Ranking antibody variants against YffB

A tryptophan, with its broad double ring, sits in a helix of the protein YffB from Alphaproteobacteria. It belongs to a patch of helix, loop and strand that mixes aromatic, acidic and small polar side chains, and this patch is the target for an antibody Fv. Nothing here is measured: the structures are computed, and every effect on binding comes from how a structure prediction model rates the interface.

The target sequence is: MVTLYGIKNCDTMKKAWSWLDAHEISYTFHDYRVSGIDKPKLEAWCRELGWEKVLNKGSTTFRELPEADRQGLDEKKAIALMLAQPTMIKRPVLDLGDRRILAFKPDVYAAAFSRAR

The starting Fv is: VH: EVQLVQSGAEVKKPGESLKISCKGSGYDSKLRSIGWVRQMPGKGLEWMGIILPAQSEIRYSPSFQGQVTISADKSITTAYLQWSSLKASDTAMYYCARVEVPYGRPLFALWGQGTLVTVSS VL: DIVMTQTPLSSPVTLGQPASISCRSSQSLLGGFGVNFLSWLQQRPGQPPRLLIYEASWRASGVPDRFSGSGAGTDFTLKISRVEAEDVGVYYCMQYGQISGTFGGGTKVEIK

Folding the sequences together gives this model.
Amino acid sequence: MVTLYGIKNCDTMKKAWSWLDAHEISYTFHDYRVSGIDKPKLEAWCRELGWEKVLNKGSTTFRELPEADRQGLDEKKAIALMLAQPTMIKRPVLDLGDRRILAFKPDVYAAAFSRAR
Amino acid sequence: EVQLVQSGAEVKKPGESLKISCKGSGYDSKLRSIGWVRQMPGKGLEWMGIILPAQSEIRYSPSFQGQVTISADKSITTAYLQWSSLKASDTAMYYCARVEVPYGRPLFALWGQGTLVTVSS
Amino acid sequence: DIVMTQTPLSSPVTLGQPASISCRSSQSLLGGFGVNFLSWLQQRPGQPPRLLIYEASWRASGVPDRFSGSGAGTDFTLKISRVEAEDVGVYYCMQYGQISGTFGGGTKVEIK
């Protein structure tokens, strides 16, 4: 099962799903703003990828946090921040079932689906 | 513009095998995602299964799982529906449809002309 | 599986008059993009199905504007504003919100 995570009003998300649609990939879209994210899933992503890569420090939401909230980051604090405000989670996240791909790059997506089986 | 052309009508006996085809043509020579639909005489449409070549996936309706085989030949843009042993109850019209995936979900956008399969002793 | 229920089973209509067909799904067809994954198909006598409407309300290419789709979630409607002789046939709703699709039972539109 292929799941695309993110928010729908984002230029990078539009590029990602346009690529998937044009390449005839069937997937489910999970909008963080509509459905949030469950804690066990976010914890698993952080174990797989590292919380530093999952947390979007470039997001407006993160940059507008009080300074105290932005300091002393570790995995536990990053997960708490992202659960409270999922717009701080990297987008897109492409979940292939066995692994996750962060961000959209056409060549990375192409490699993920180009293997003959 | 892509067109779907299905193989011709078949008259078969119970127990015989059969492989019918659905071929994409036109400017786009790339094998596309294809769905299969059965319509028994005088009845409605039944979703049989889908092949999604881009993700190497074939999905069957539970009613057809193990009853038919869906496959494709990427080199000539052809999808197939196949029975190893036909039954009289397989008598029906069989449609293929080109699948498009807007917003990630499989829309049956363009339909073939149908293949009539008649199975009688 | 998502069950699709169509009503009426048959819709005899006087030429030039409207027709309305209802489709209900056992689960919401609203996806994460805010799109309802419901299509309408037309099957004229002796012909293959033809896509009329997708995403509940968008007309497919070449479909006359007398056909319109509406609804959301679990309840959907296909309307023909003025039925013409060429509109005779069976109309099906189809959900495509899952990889495995399902059809409604069909509604026969005929001229009385």
């Amino acid at each position: 099962m292929v799941t695309l995570y993110g928010i729908k009003n984002c230029d990078t998300m539009k590029k990602a799903w346009s690529w998937l649609d044009a390449h005839e990939i069937s997937y489910t879209f999970h909008d963080y703003r509509v459905s949030g994210i469950d804690k066990p899933k976010l914890e698993a992503w952080c174990r797989e990828l590292g919380w530093e890569k999952v947390l979007n420090k470039g997001s407006t939401t993160f940059r507008e946090l009080p300074e105290a909230d932005r300091q002393g980051l570790d995995e536990k604090k990053a997960i708490a921040l992202m659960l409270a405000q999922p717009t701080m989670i990297k987008r897109p996240v492409l979940d292939l079932g066995d692994r996750r791909i962060l961000a959209f790059k056409p060549d990375v997506y192409a490699a993920a689906f180009s293997r003959a089986r | 513009e892509v067109q779907l052309v299905q193989s011709g009508a078949e008259v078969k006996k119970p127990g015989e095998s059969l492989k019918i085809s659905c071929k994409g043509s036109g400017y786009d020579s790339k094998l596309r995602s294809i769905g299969w639909v059965r319509q028994m005489p005088g009845k409605g449409l039944e979703w049989m299964g889908i092949i999604l070549p881009a993700q190497s996936e074939i999905r069957y309706s539970p009613s057809f799982q193990g009853q038919v085989t869906i496959s494709a030949d990427k080199s000539i843009t052809t999808a197939y529906l196949q029975w190893s042993s036909l039954k009289a109850s397989d008598t029906a019209m069989y449609y293929c449809a080109r699948v498009e995936v807007p917003y990630g979900r499989p829309l049956f956008a363009l339909w073939g002309q149908g293949t009539l399969v008649t199975v009688s002793s | 599986d998502i069950v699709m229920t169509q009503t009426p089973l048959s819709s005899p209509v006087t030429l030039g008059q409207p027709a309305s067909i209802s489709c209900r799904s056992s689960q919401s067809l609203l996806g994460g993009f805010g799109v309802n994954f419901l299509s309408w198909l037309q099957q004229r006598p002796g012909q293959p199905p033809r896509l009329l409407i997708y995403e509940a309300s968008w007309r497919a290419s070449g479909v006359p504007d007398r056909f319109s789709g509406s609804g959301a979630g679990t309840d959907f409607t296909l309307k023909i504003s003025r039925v013409e002789a060429e509109d005779v046939g069976v109309y099906y709703c189809m959900q495509y919100g899952q990889i495995s699709g399902t059809f409604g039972g069909g509604t026969k539109v005929e001229i009385k």

Antibody residues are marked heavy or light and are numbered sequentially along each chain, without an antibody numbering scheme. Each round makes one change to the baseline, the best design so far.

At the start, heavy Arg32 and Ser33 in CDR-H1 meet the target's Glu24. CDR-H3 runs past target Asp21 and along the stretch from Glu24 to Thr28, while heavy Gln55 and light Ile99 rest against target Ser26. Light Phe33 lies among the target's Trp17, Tyr27 and Phe29, and its backbone hydrogen bonds to target Lys8.

What happens when light G32K puts a long, positive side chain in place of a CDR-L1 glycine?

Result: Predicted affinity is much lower, so the glycine stays. Light Gly32 only grazes target Phe29 and Asp31, yet with lysine there the model cannot place the antibody reliably. The charge may be unwelcome near target Lys8, but such slight contacts do not establish a cause.

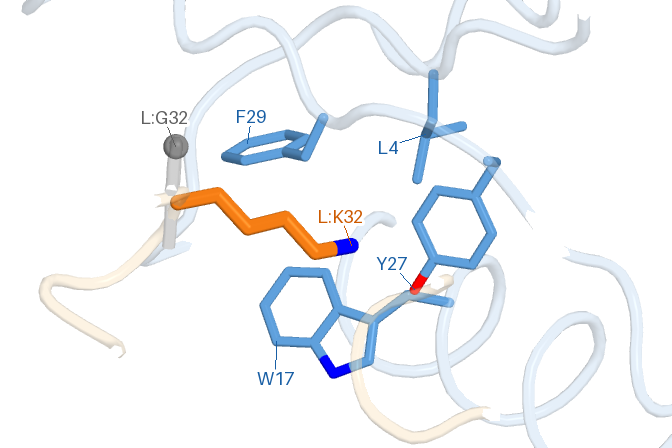
Light G32K is overlaid on the earlier pose, with the old residue in gray, the new one in orange, and target residues including Trp17, Tyr27 and Phe29 in blue. Dashes in these pictures mark polar contacts in a single prediction; a bond that most other predictions lack is treated as absent in the text.

How does an aromatic ring compare with an amide in CDR-H2, as in heavy Q55Y?

Result: The variant has far lower predicted affinity and is set aside. Heavy Gln55 lies against target Ile25 and Ser26 and hydrogen bonds to the backbone of Ser26. Tyrosine yields no dependable pose. Its rigid ring probably cannot bring a polar group to the spot that the flexible amide reaches.

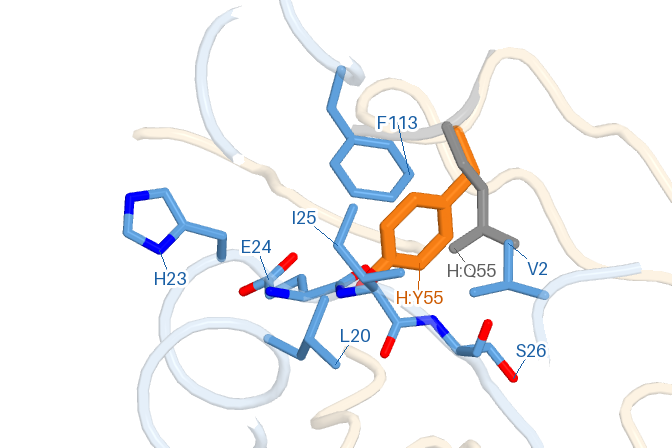
Heavy Q55Y is laid onto the earlier pose beside target Glu24, Ile25 and Ser26.

What about heavy R105F, which trades a charged CDR-H3 side chain for a nonpolar ring?

Result: Predicted affinity falls sharply. Heavy Arg105 hydrogen bonds to target Thr28 and to the backbone of Tyr27. A phenylalanine side chain cannot make such bonds, which may be why the model finds no convincing placement.

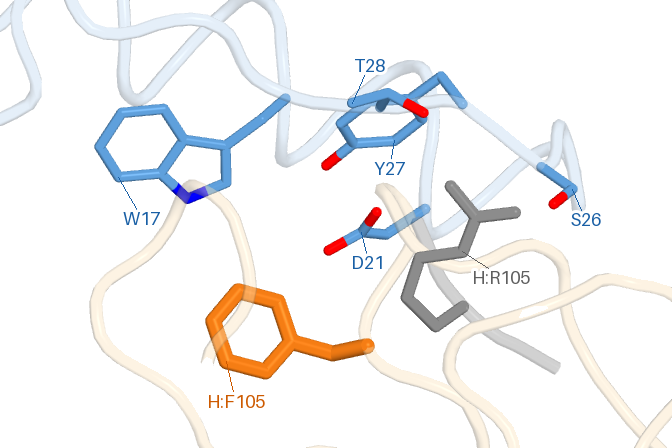
Heavy R105F appears on the earlier pose near target Ser26, Tyr27 and Thr28.

One position back, what does heavy G104Y do by adding a large side chain where there is none?

Result: It makes predicted affinity much lower. The backbone of heavy Gly104 hydrogen bonds to target Asp21, Ser26 and Tyr27, including a main-chain pairing with Tyr27. So close an approach probably leaves no space for a ring, and the variant has no trustworthy pose.

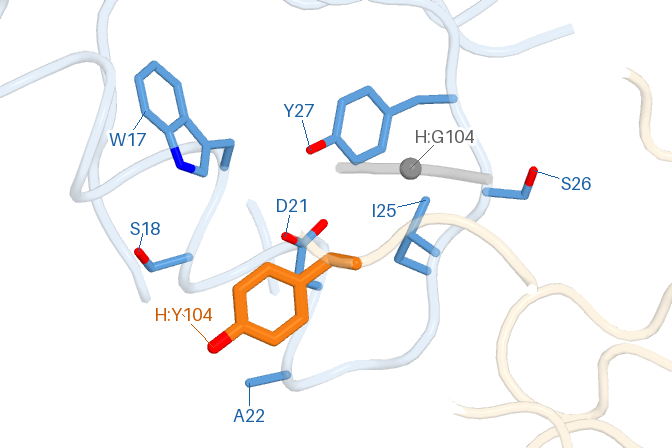
Heavy G104Y is superimposed on the earlier pose among target Trp17, Asp21, Ser26 and Tyr27.

Suppose the CDR-H3 arginine becomes a short acid, heavy R105D. What would you expect?

Result: Predicted affinity is again far lower, and the starting design remains the baseline. No reliable pose replaces the one in which arginine bonds to target Tyr27 and Thr28. Since both aspartate and phenylalanine fare badly, the likely requirement is a side chain that reaches far and donates hydrogen bonds.

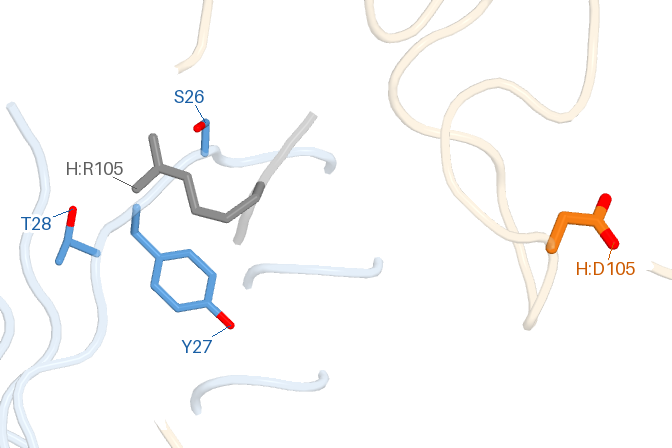
Heavy R105D is shown on the earlier pose with target Ser26, Tyr27 and Thr28.

What follows from heavy E57L, which swaps a CDR-H2 acid for a hydrophobic residue?

Result: Predicted affinity is higher, and this variant becomes the baseline. Neither glutamate nor leucine keeps a steady contact with the target, but nearby heavy Leu52 now settles against target Ser26. The benefit looks indirect, perhaps from a shift in the loop or from less negative charge facing an acidic site.

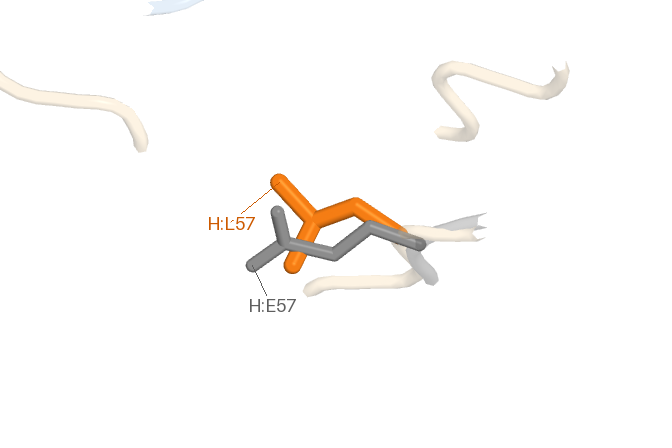
Heavy E57L is shown with no target residue close enough to draw.

Over in CDR-L2, how does light W58K fare, with lysine replacing tryptophan?

Result: This change raises predicted affinity and joins heavy Leu57 in the baseline. The position has no lasting contact with the target before or after, although heavy Leu31 now meets target His23 and Glu24. The contacts do not explain how the effect crosses to the other chain. A more favorable overall charge is one possibility.

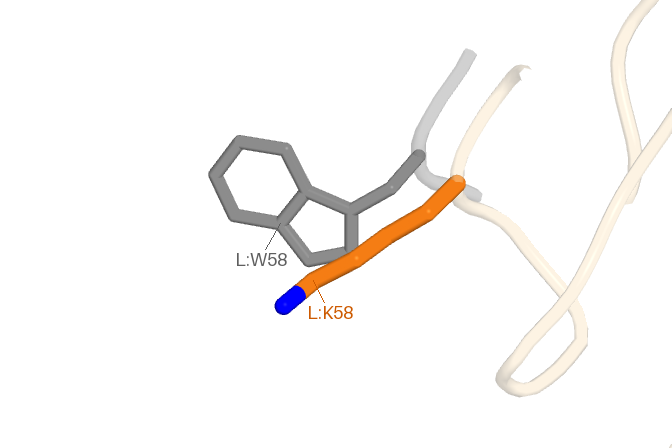
Light W58K is shown with no target residue within drawing range.

And if a small hydroxyl side chain in CDR-H1 becomes a large one, through heavy S33Y?

Result: Much lower predicted affinity leaves the baseline as it is. Heavy Ser33 hydrogen bonds to target Glu24 through both backbone and side chain, whereas the tyrosine variant cannot be placed with any certainty. Tyrosine carries its hydroxyl much farther out, so it probably overshoots the carboxylate and crowds the target's loop.

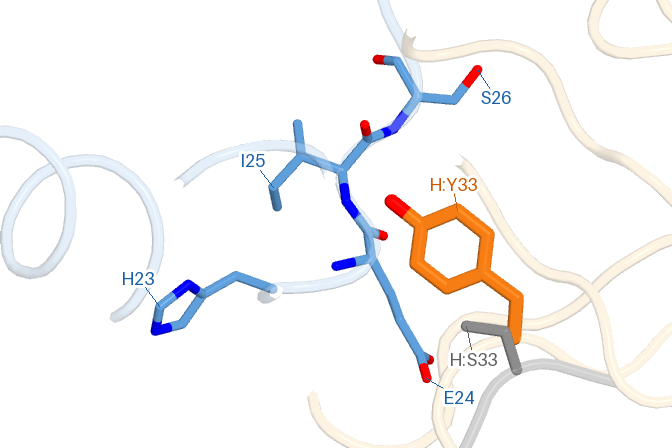
Heavy S33Y is overlaid on the earlier pose by target His23, Glu24, Ile25 and Ser26.

What does heavy Y103E do, putting an acid in place of a CDR-H3 aromatic?

Result: Predicted affinity drops a long way, and tyrosine is kept. Heavy Tyr103 hydrogen bonds to target Asp21 through its backbone. With glutamate the antibody takes a different pose, in which the new residue hydrogen bonds to target Ser18, lies against Ser18 and Trp19, and bonds through its backbone to His23. Repulsion from Asp21 may drive the move. New contacts in a displaced pose need not be a gain.

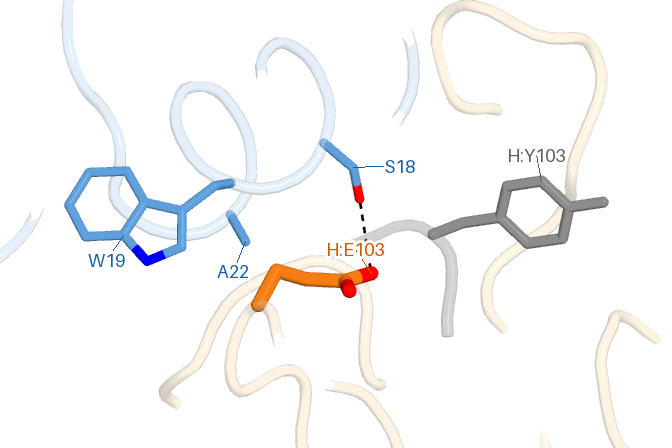
Heavy Y103E is shown with the old binder laid onto the new pose, beside target Ser18, Trp19 and Ala22.

Next door, heavy P102R exchanges a rigid proline for a flexible, positive arginine. Which way does that go?

Result: Predicted affinity is higher, and the change is carried forward. Arginine, like proline, only brushes target Asp21, and no salt bridge appears. Meanwhile heavy Val101 gains contact with Asp21 and loses it with target Ser26. A freer backbone or longer-range attraction to the acid could be responsible, and this round cannot separate them.

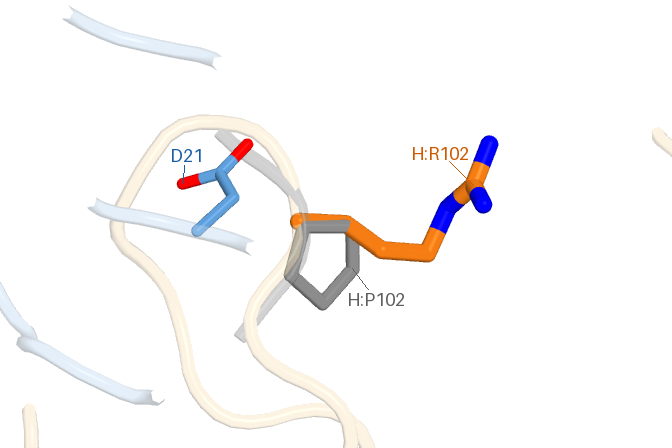
Heavy P102R is shown next to target Asp21.

How much difference does one extra carbon in CDR-H3 make, in heavy V101I?

Result: Predicted affinity is about the same, so valine stays. Heavy Val101 touches target Asp21 and Glu24, and isoleucine extends that to Ile25 and Ser26. Covering more of this largely polar stretch with hydrocarbon apparently earns little.

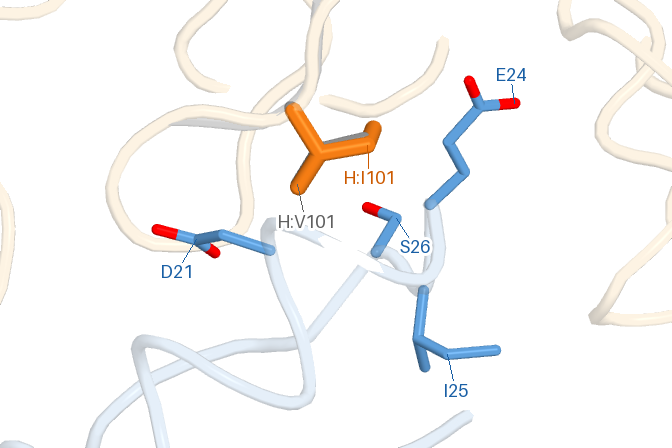
Heavy V101I is shown with target Asp21, Glu24, Ile25 and Ser26.

Back in CDR-L1, what happens when the glycine becomes histidine, light G32H?

Result: There is no appreciable change in predicted affinity, and the baseline keeps glycine. Light Gly32 now skims target Lys8, Phe29 and Asp31. Histidine hydrogen bonds to the backbone of target Phe29 and Asp31 and presses against those residues, His30 and Val34. The cost of burying polar groups or losing glycine's flexibility may cancel the gain. A side chain evidently fits, at least in this baseline, so size alone is unlikely to explain the lysine result.

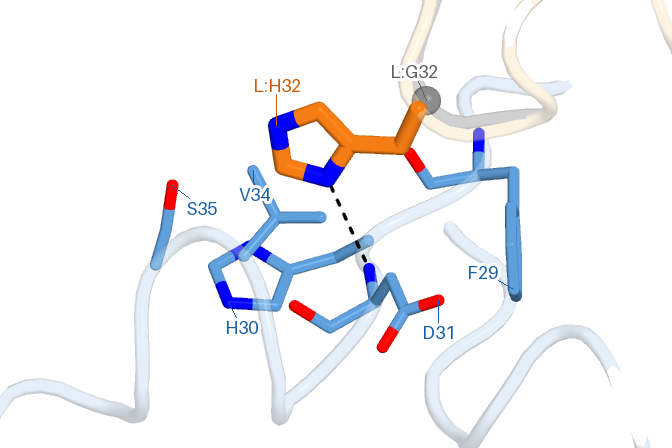
Light G32H is shown beside target Phe29, His30, Asp31 and Val34.

How does heavy G104Y behave on the present baseline, with arginine now two positions before it?

Result: Once more, predicted affinity is far lower. Heavy Gly104 still makes its backbone bonds to target Asp21, Ser26 and Tyr27, and tyrosine again leaves the pose uncertain. The same answer in two backgrounds supports a local lack of room.

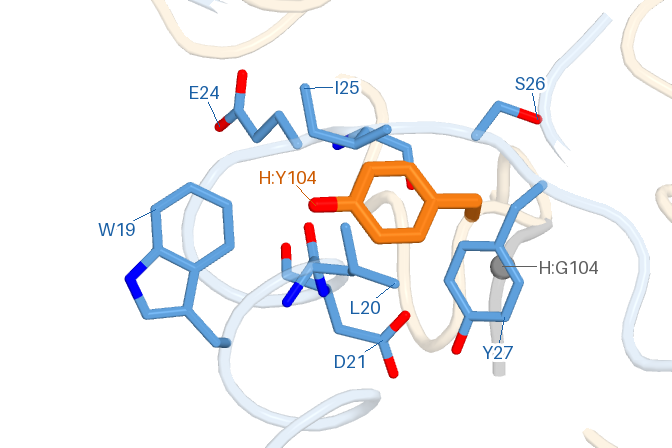
Heavy G104Y is laid onto the baseline pose near target Asp21, Glu24, Ser26 and Tyr27.

Near the base of CDR-H3, what comes of heavy V99N, a polar side chain of similar size?

Result: Predicted affinity is lower, and the change is dropped. Valine and asparagine both make only marginal contact with target Glu24, so the contacts offer no explanation. Valine may help support the loop from within the antibody.

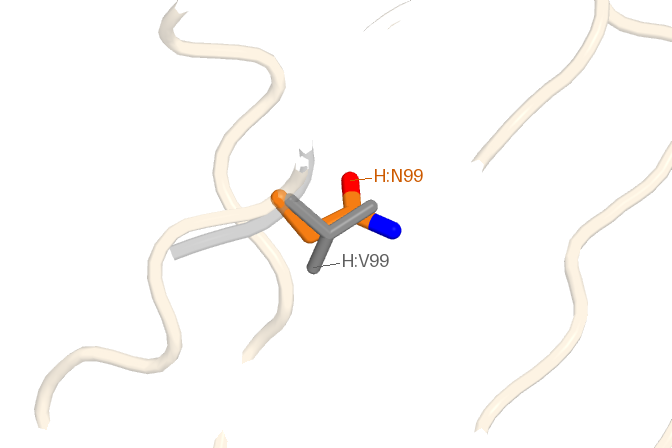
Heavy V99N is shown with no target residue near enough to include.

What about a large aromatic at the same place, heavy V99Y?

Result: Here predicted affinity is much lower, and valine remains. Tyrosine, too, scarcely reaches target Glu24. Together with the asparagine result, this suggests that the base of the loop needs something both compact and nonpolar.

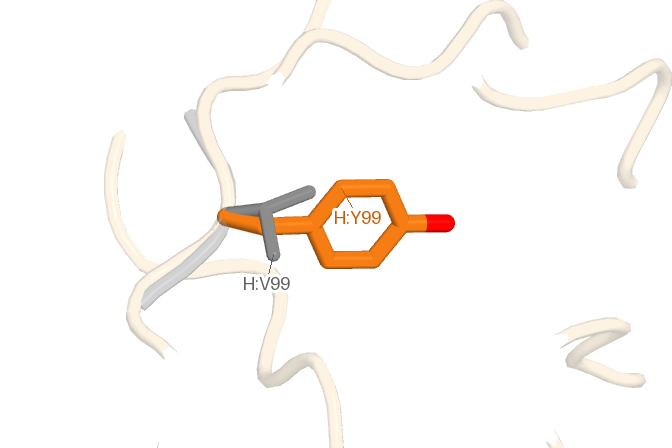
Heavy V99Y is shown with no target residue close enough to appear.

The best design overall carries heavy E57L/P102R and light W58K, and its sequence is: VH: EVQLVQSGAEVKKPGESLKISCKGSGYDSKLRSIGWVRQMPGKGLEWMGIILPAQSLIRYSPSFQGQVTISADKSITTAYLQWSSLKASDTAMYYCARVEVRYGRPLFALWGQGTLVTVSS VL: DIVMTQTPLSSPVTLGQPASISCRSSQSLLGGFGVNFLSWLQQRPGQPPRLLIYEASKRASGVPDRFSGSGAGTDFTLKISRVEAEDVGVYYCMQYGQISGTFGGGTKVEIK

Its predicted affinity is much higher than that of the start, and its interface is modelled with confidence. The salt bridge to target Glu24 now comes from heavy Arg98 instead of heavy Arg32, and heavy Arg105 keeps its bond to target Thr28 but not the one to Tyr27.

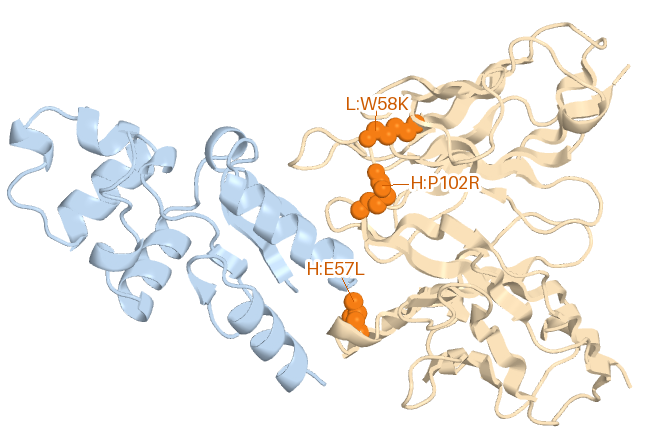
The whole final complex is shown with the target in pale blue, the binder in pale orange, and the side chains that differ from the start as orange spheres.

So what does this target want from a binder? The predictions favor a close backbone approach to target Asp21, Ser26 and Tyr27, with glycine at heavy 104, tyrosine rather than an acid at heavy 103, and a long hydrogen bond donor at heavy 105. They favor a small hydroxyl at heavy 33 for target Glu24, with an arginine nearby, and a flexible amide at heavy 55 for the backbone of target Ser26. In the best design, light Phe33 covers the aromatic patch around target Trp17 and light Ile99 rests on Ser26, though neither is varied here.

Around that core, the predictions favor a compact nonpolar residue at heavy 99, along with heavy Leu57, heavy Arg102 and light Lys58. Those three changes all make the binder more positive, which may suit an acidic site, but lysine at light 32 shows that placement matters. The predictions argue against putting bulky rings at the close polar contacts, and they give no clear reward for simply adding contacts at heavy 101 or light 32.